Fitting a nanobody to a bacterial antibiotic biosynthesis monooxygenase

This site on a bacterial antibiotic biosynthesis monooxygenase posed a problem of mixed chemistry. Its helices and strands placed acidic and basic side chains beside aliphatic and aromatic ones, so a binder had to cover greasy surface while accommodating both kinds of charge. All structures and outcomes here were computed, and none was tested experimentally.

Target: MQLVLLVEFLVRPGFAERFGELVRANARTSIEQEDGCQRFDVLVEPQESRRFILYEIYDDEAAFDLHLHSPHYHSFATAIDGQIEERSIRKLGFYAAPDKRREIDRQSS

Starting nanobody: EVQLVESGGGVVQPGGSLRLSCVASRIRFGIDLMAWYRQTPGNQRDWLATITRLGYTIYADSVKGRFTVSRDNAKNTVYLQMNSLRPEDTALYYCRDIILGYWGQGTLVTVSS

Predicted complex (target, then binder):
């Protein structure tokens, strides 16, 4: 069963641009180098540029564990140390995941 | 709102061993990435070791081969086994939940002859 993460950061004033660079690098490296990381979206709240939300999908708990063991995660975690005002994480699983392409194709057939 | 409590510190002679414990409480989603740090007066906290939920570890070069981090997930506890202790290992030792950013209060280790 895939593991879905919703991770939230509120970064300190003045850190948002740097955080965006760091988290984007972590996200890109995770997708490119981790077979078990299937999605890593970096979202920002429209009315609070210091609030980032990460939407991550791993094949399972072991895939997430390997992500946490990776050098790119360690680099990210070290670089943001002391710069975060609030953080949270939720572990979720898919209840349903309809695909727009699949739904359109079903309706057409 | 995770609470971390270290224990097991004390006074030991050079070459001796100590085992530190870090017990986590008030946990809703578990502790996925735990680390040990230490701090001497007037300095930043130095990272020592990290352990994932499934037991993958990484160590700072300064302690590799002498320190071993482990965990018991049923007890929400992380351990630091410190062997071949040296006077420069004298410090306040902290555990940390890396993902959520929580620190313990620390436990003092003194290595002196």
């Amino acid at each position: 069963m895939q593991l879905v993460l919703l991770v939230e950061f509120l970064v300190r004033p003045g850190f948002a641009e740097r955080f965006g660079e760091l988290v984007r690098a972590n996200a890109r490296t995770s997708i490119e180098q981790e077979d078990g990381c299937q999605r890593f979206d970096v979202l920002v709240e429209p009315q609070e540029s210091r609030r980032f939300i990460l939407y991550e999908i791993y094949d399972d708990e072991a895939a997430f564990d390997l992500h946490l063991h990776s050098p790119h995660y360690h680099s990210f975690a070290t670089a943001i140390d002391g710069q975060i005002e609030e953080r949270s994480i939720r572990k979720l699983g898919f209840y349903a995941a309809p695909d727009k392409r699949r739904e359109i194709d079903r309706q057409s057939s | 709102e995770v609470q971390l409590v270290e224990s097991g510190g004390g006074v030991v002679q050079p070459g001796g061993s100590l085992r530190l414990s870090c017990v986590a409480s008030r946990i809703r989603f578990g502790i996925d990435l735990m680390a040990w740090y230490r701090q001497t007066p007037g300095n930043q906290r130095d990272w020592l070791a990290t352990i994932t939920r499934l037991g993958y570890t990484i160590y700072a070069d300064s302690v590799k081969g002498r320190f071993t981090v482990s965990r018991d997930n049923a007890k929400n506890t992380v351990y630091l086994q410190m062997n071949s202790l040296r006077p420069e290992d004298t410090a306040l030792y902290y555990c940390r939940d890396i993902i959520l950013g929580y620190w313990g209060q620390g436990t003092l280790v003194t290595v002196s002859s």

Numbering runs sequentially along each chain, not by an antibody scheme. Edited residues always belong to the binder, and the residues they touch to the target. The binder's loops CDR1, CDR2 and CDR3 made most of the contacts, and the starting design was the initial running best.

Trial 1 put alanine in place of Leu33 (CDR1), phenylalanine in place of Tyr56 (CDR2) and tyrosine in place of Leu100 (CDR3). Leu33 had touched Leu68 and Tyr73, Tyr56 had touched Leu66 and His69, and Leu100 had touched Ser88. The variant was dropped, with far worse predicted binding. No reliable complex emerged, so no single edit could be blamed.

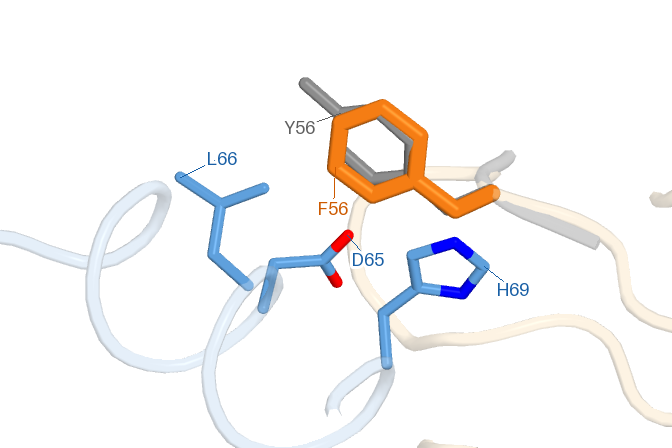
Phenylalanine in place of Tyr56, overlaid on the earlier pose, with the old side chain gray, the new orange, and target Asp65, Leu66 and His69 blue. Each close-up shows one of several predicted models, with close polar atoms joined by dashes; the text goes by what most predictions agree on, which may be fewer bonds.

Trial 2 put leucine in place of Arg53 (CDR2), which had a salt bridge to Glu61 and a backbone hydrogen bond to Asp65, but lay near the like-charged Lys91. The prediction flagged a large affinity loss. The pose became uncertain, perhaps because leucine offered the acidic patch no charge.

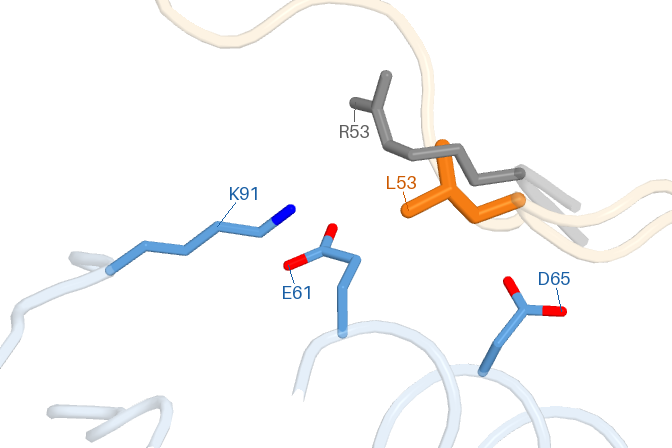
Leucine in place of Arg53, overlaid on the earlier pose, near target Glu61, Asp65 and Lys91.

Trial 3 put threonine in place of the same Arg53, the partner of Glu61 and Asp65. Modelled binding worsened greatly. Again no dependable pose formed, suggesting that a short polar group could not replace a long cation.

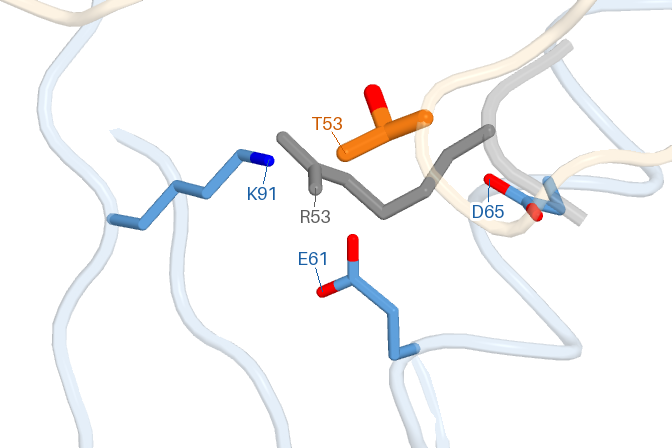
Threonine in place of Arg53, near target Glu61, Asp65 and Lys91.

Trial 4 put glycine in place of Asp32 (CDR1), tyrosine in place of Leu54 (CDR2) and alanine in place of Gly101 (CDR3). Asp32 had paired with Lys91 despite nearby Glu61, Leu54 had rested against Ala62 and Asp65, and Gly101 had grazed Arg87. Predicted binding trailed the running best by far. The pose was unresolved; lost charge pairing or added bulk may have contributed.

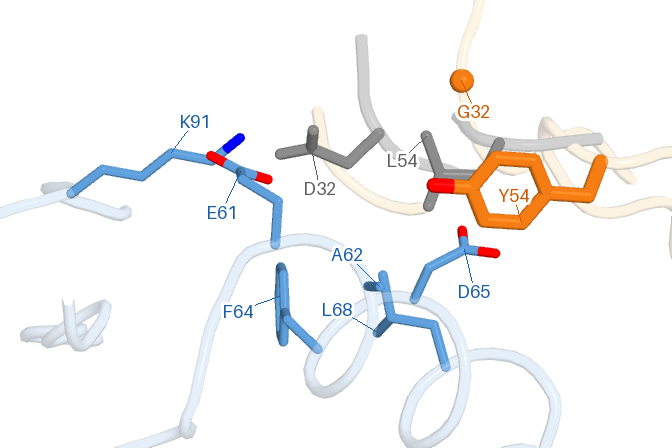
Tyrosine in place of Leu54 and glycine in place of Asp32, near target Glu61, Ala62, Asp65 and Lys91.

Trial 5 put arginine in place of Ile58 (CDR2), which only brushed His69. The binder's modelled hold tightened, and this became the running best. Arg58 hydrogen-bonded to the backbone of His69, probably because it had the reach and donor groups that isoleucine lacked.

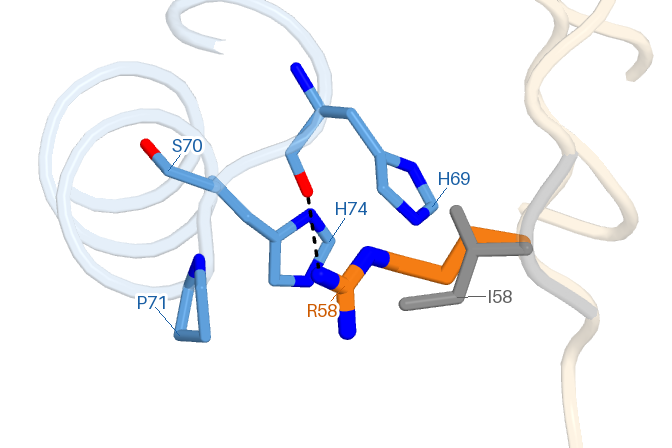
Arginine in place of Ile58, near target His69, Ser70, Pro71 and His74.

Trial 6 put arginine in place of Tyr56, which lay against Leu66 and His69, and tyrosine in place of Ile99 (CDR3), which touched Leu68 and Ile89 and bonded through backbone to Arg87. The variant was predicted to bind about the same and was set aside. Arg56 added a salt bridge to Asp65, and Tyr99 reached Phe64 and Tyr73. Contacts lost by the binder's Thr52 and Leu100 may have offset these gains.

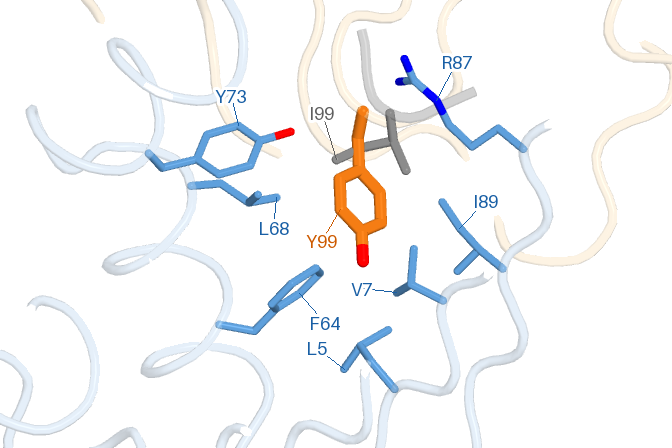
Tyrosine in place of Ile99, near target Phe64, Leu68, Tyr73 and Ile89.

Trial 7 put lysine in place of Leu54, which touched Ala62 and Asp65 and made a backbone hydrogen bond to the latter. The prediction showed no gain and no loss, and the edit was not kept. Lysine preserved those contacts without forming a salt bridge, so its carbon chain probably stood in for leucine.

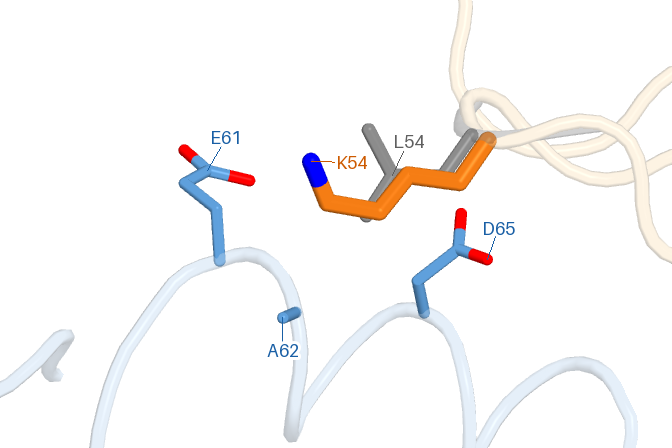
Lysine in place of Leu54, near target Glu61, Ala62 and Asp65.

Trial 8 put methionine in place of Leu33, lysine in place of Arg53 and glutamine in place of Thr57 (CDR2). Leu33 had touched Leu68 and Tyr73, Arg53 had bonded to Asp65 but lacked its Glu61 bridge in this model, and Thr57 had skimmed His69. A likely affinity loss was flagged in the prediction. The old contacts persisted and Lys53 even paired with Glu61, leaving the decline unexplained.

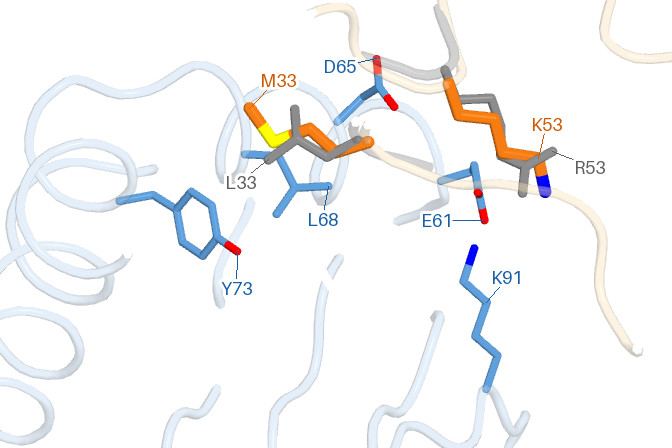
Lysine in place of Arg53 and methionine in place of Leu33, near target Glu61, Asp65, Leu68 and Tyr73.

Trial 9 put only tyrosine in place of Ile99, the neighbor of Leu68, Arg87 and Ile89. Computed binding held steady, and the running best stayed. The ring added Phe64, but the binder's Thr52 left Leu68 and its Leu100 left Ser88, suggesting an even trade.

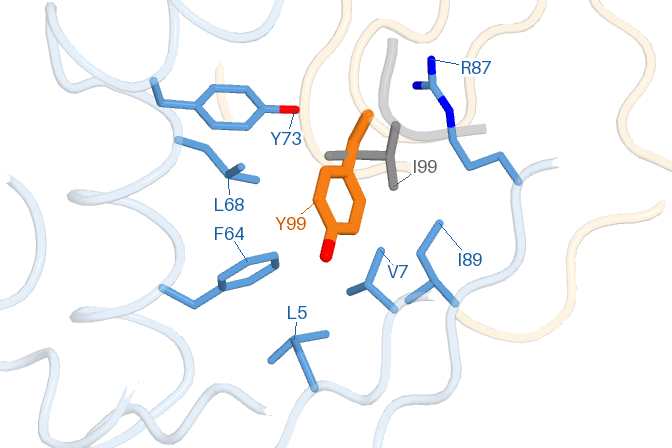
Tyrosine in place of Ile99, near target Phe64, Leu68, Arg87 and Ile89.

Trial 10 edited CDR3, with lysine in place of Arg96, methionine in place of Ile98 and tyrosine in place of Ile99. Arg96 had paired with Asp81 near the like-charged Arg87, both isoleucines had made backbone bonds to Arg87, and Ile99 had touched Leu68 and Ile89. Predicted binding surpassed the running best, and all three edits were carried forward. Lys96 kept the bridge without the close approach to Arg87, Met98 traded its backbone bond for packing against His74 and Ala77, and Tyr99 added Phe64 and Tyr73. Since tyrosine alone had been neutral, the gain probably needed at least one companion edit.

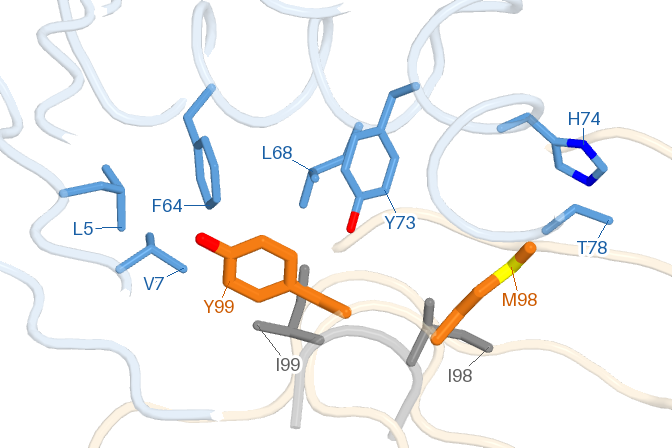
Tyrosine in place of Ile99 and methionine in place of Ile98, near target Phe64, Leu68, Tyr73 and His74.

Trial 11 put glutamine in place of Arg58, which bonded to the His69 backbone, and valine in place of Met98, which lay against His74 and Ala77. The modelled hold loosened, and both were discarded. Gln58 touched His69 without the bond, and Val98 only grazed Tyr73, Ala77 and Arg87. Both may have been too short.

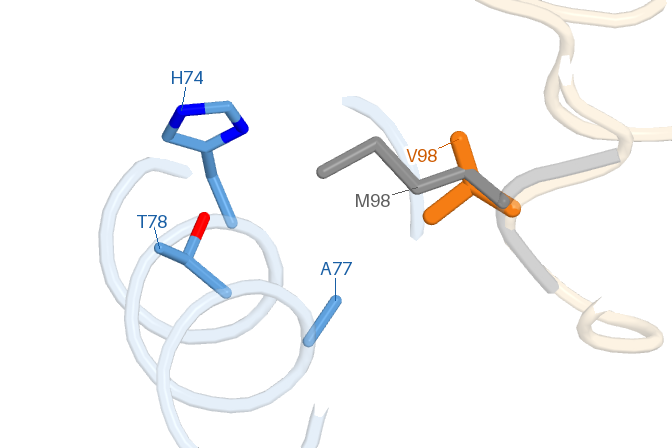
Valine in place of Met98, near target His74, Ala77 and Thr78.

Trial 12 edited CDR2, with arginine in place of Thr52, phenylalanine in place of Leu54 and methionine in place of Tyr56. Thr52 had hydrogen-bonded to Asp65, and together the three had covered Ala62, Asp65, Leu66 and His69. The variant was expected to bind far worse. No credible pose remained, possibly because larger residues crowded the target helix.

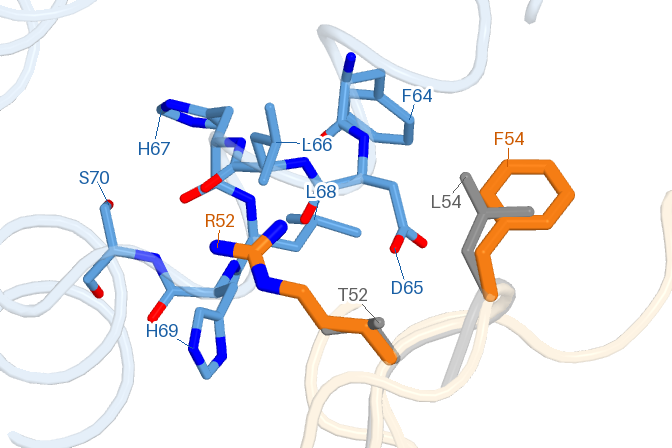
Arginine in place of Thr52 and phenylalanine in place of Leu54, overlaid on the earlier pose, near target Asp65, Leu68 and His69.

Trial 13 put leucine in place of Arg58, the donor to the His69 backbone, and glutamate in place of Met98, the neighbor of His74 and Ala77. The variant was dropped for far weaker predicted binding. Its placement was uncertain, but leucine's side chain cannot donate a hydrogen bond, and glutamate may have been costly to bury.

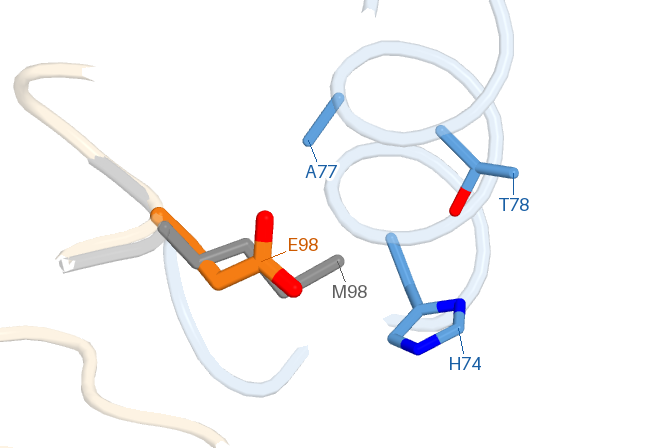
Glutamate in place of Met98, overlaid on the earlier pose, near target His74, Ala77 and Thr78.

Trial 14 put glycine in place of Asp32, tyrosine in place of Arg53 and phenylalanine in place of Leu54. Asp32 had met Lys91 and Leu68, while the other two had made backbone bonds to Asp65. The computation flagged a large affinity loss. No trustworthy complex formed, as in earlier variants that lost either charge.

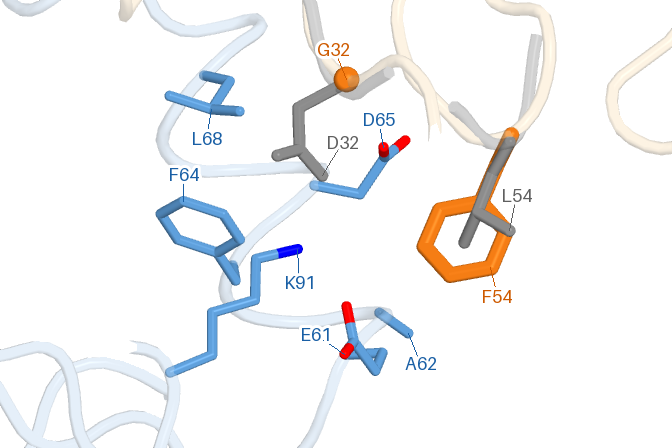
Phenylalanine in place of Leu54 and glycine in place of Asp32, overlaid on the earlier pose, near target Ala62, Asp65 and Lys91.

Trial 15 put methionine in place of Leu54, which sat against Ala62 and Asp65. Predicted binding held, and leucine stayed. Methionine kept those contacts and also reached Glu61, suggesting that this position tolerated flexible chains without rewarding them.

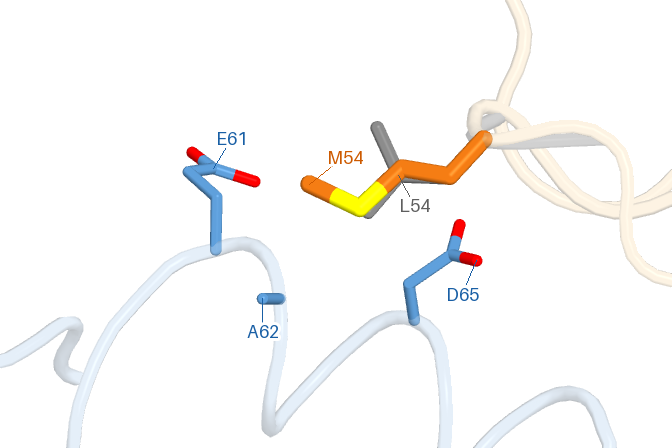
Methionine in place of Leu54, near target Glu61, Ala62 and Asp65.

Trial 16 put serine in place of Thr50 (CDR2), which lightly touched His74. Modelled binding resembled that of the running best, which was retained. Serine made no lasting contact, and the binder's Arg58 lost its bond to the His69 backbone, so that bond alone may not explain arginine's earlier benefit.

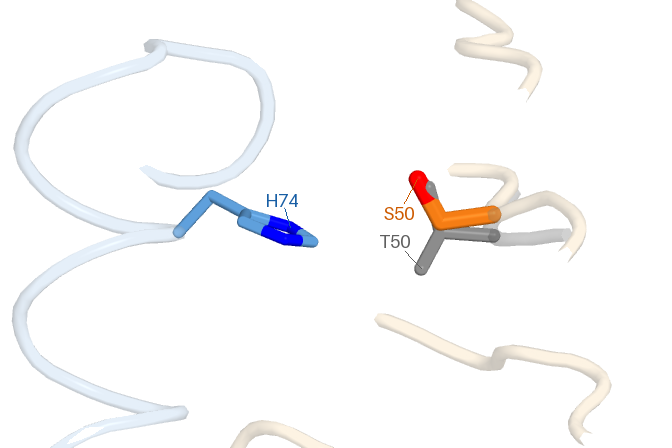
Serine in place of Thr50, near target His74.

Trial 17 put tyrosine in place of Leu33, glycine in place of Arg53 and isoleucine in place of Leu100. The old residues had touched Leu68 and Tyr73, Asp65, and Ile89, respectively. The predicted hold loosened drastically. No convincing pose emerged, and losing Arg53 might alone have accounted for that.

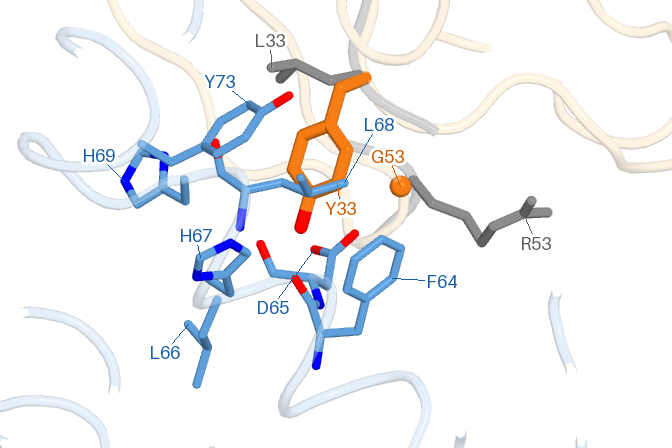
Tyrosine in place of Leu33 and glycine in place of Arg53, overlaid on the earlier pose, near target Asp65, Leu68 and Tyr73.

Trial 18 put threonine in place of Leu54, which covered Ala62 and Asp65, and serine in place of Gly55 (CDR2), which skimmed Asp65. The variant was predicted to bind worse and was not kept. Thr54 gained a hydrogen bond to Asp65 but left Ala62, and Ser55 found no steady partner. Lost packing or a less pliable loop may have outweighed the bond.

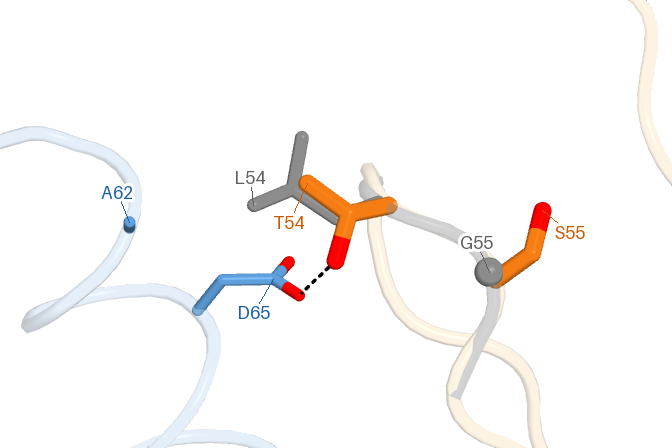
Threonine in place of Leu54 and serine in place of Gly55, near target Ala62 and Asp65.

Trial 19 put aspartate in place of Phe29 (CDR1), which touched Ile89 and Lys91, and arginine in place of Tyr56, which touched Leu66 and His69. The variant was a keeper, with better predicted binding. Asp29 formed a salt bridge with Lys91, and Arg56 formed one with Asp65 while retaining tyrosine's contacts. The binder's Thr57 and Trp103 gained hydrogen bonds to His69 and Asp81, respectively, although its Met98 left Ala77 and its Leu100 left Ile89. Better charge matching probably helped, but neither edit was tested alone.

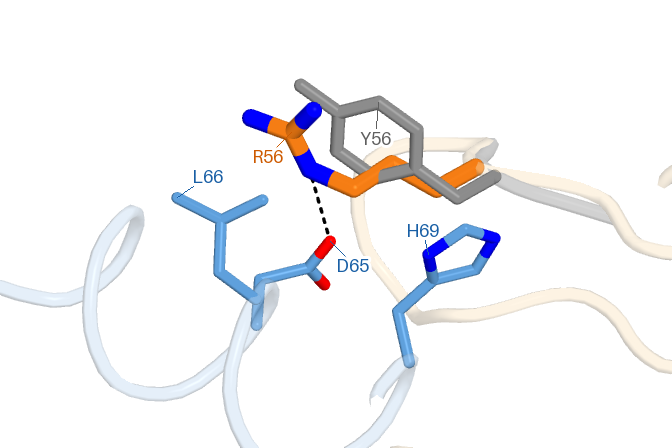
Arginine in place of Tyr56, near target Asp65, Leu66 and His69.

That variant was the overall best, with a confidently modelled interface and far better predicted binding than the start. It carried Asp29, Arg56, Arg58, Lys96, Met98 and Tyr99.

Final nanobody: EVQLVESGGGVVQPGGSLRLSCVASRIRDGIDLMAWYRQTPGNQRDWLATITRLGRTRYADSVKGRFTVSRDNAKNTVYLQMNSLRPEDTALYYCKDMYLGYWGQGTLVTVSS

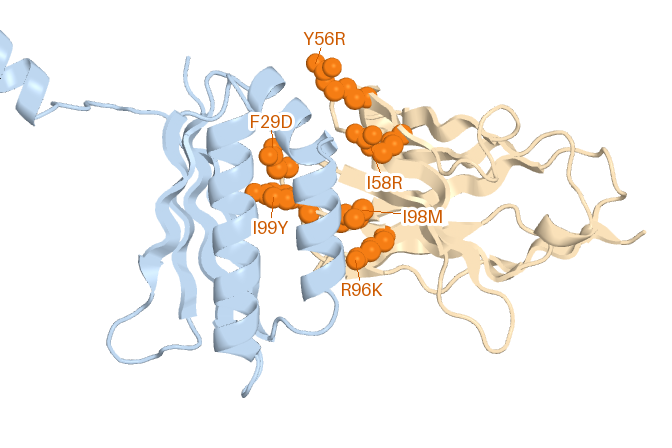
The final complex, with the target pale blue, the binder pale orange and side chains differing from the start as orange spheres.

The predictions favored matching this target's charges locally: binder Arg53 and Arg56 facing target Glu61 and Asp65, binder Asp29 and Asp32 facing target Lys91, and binder Lys96 facing target Asp81. A long hydrogen-bond donor at binder position 58 suited target His69. Between these polar contacts, binder Leu33 and Tyr99 covered the target's hydrophobic patch around Leu68 and Tyr73, and binder Met98 lay against target His74. The binder's small Thr52 bonded to target Asp65, while leucine, methionine or lysine served at binder position 54.

Above all, the predictions argued against uncharged replacements for binder Arg53. More tentatively, since these came in combinations, they disfavored glycine at binder position 32, aromatic rings at 54, loss of arginine at 58, and valine or glutamate at 98. Extra contacts alone did not reliably improve predicted binding.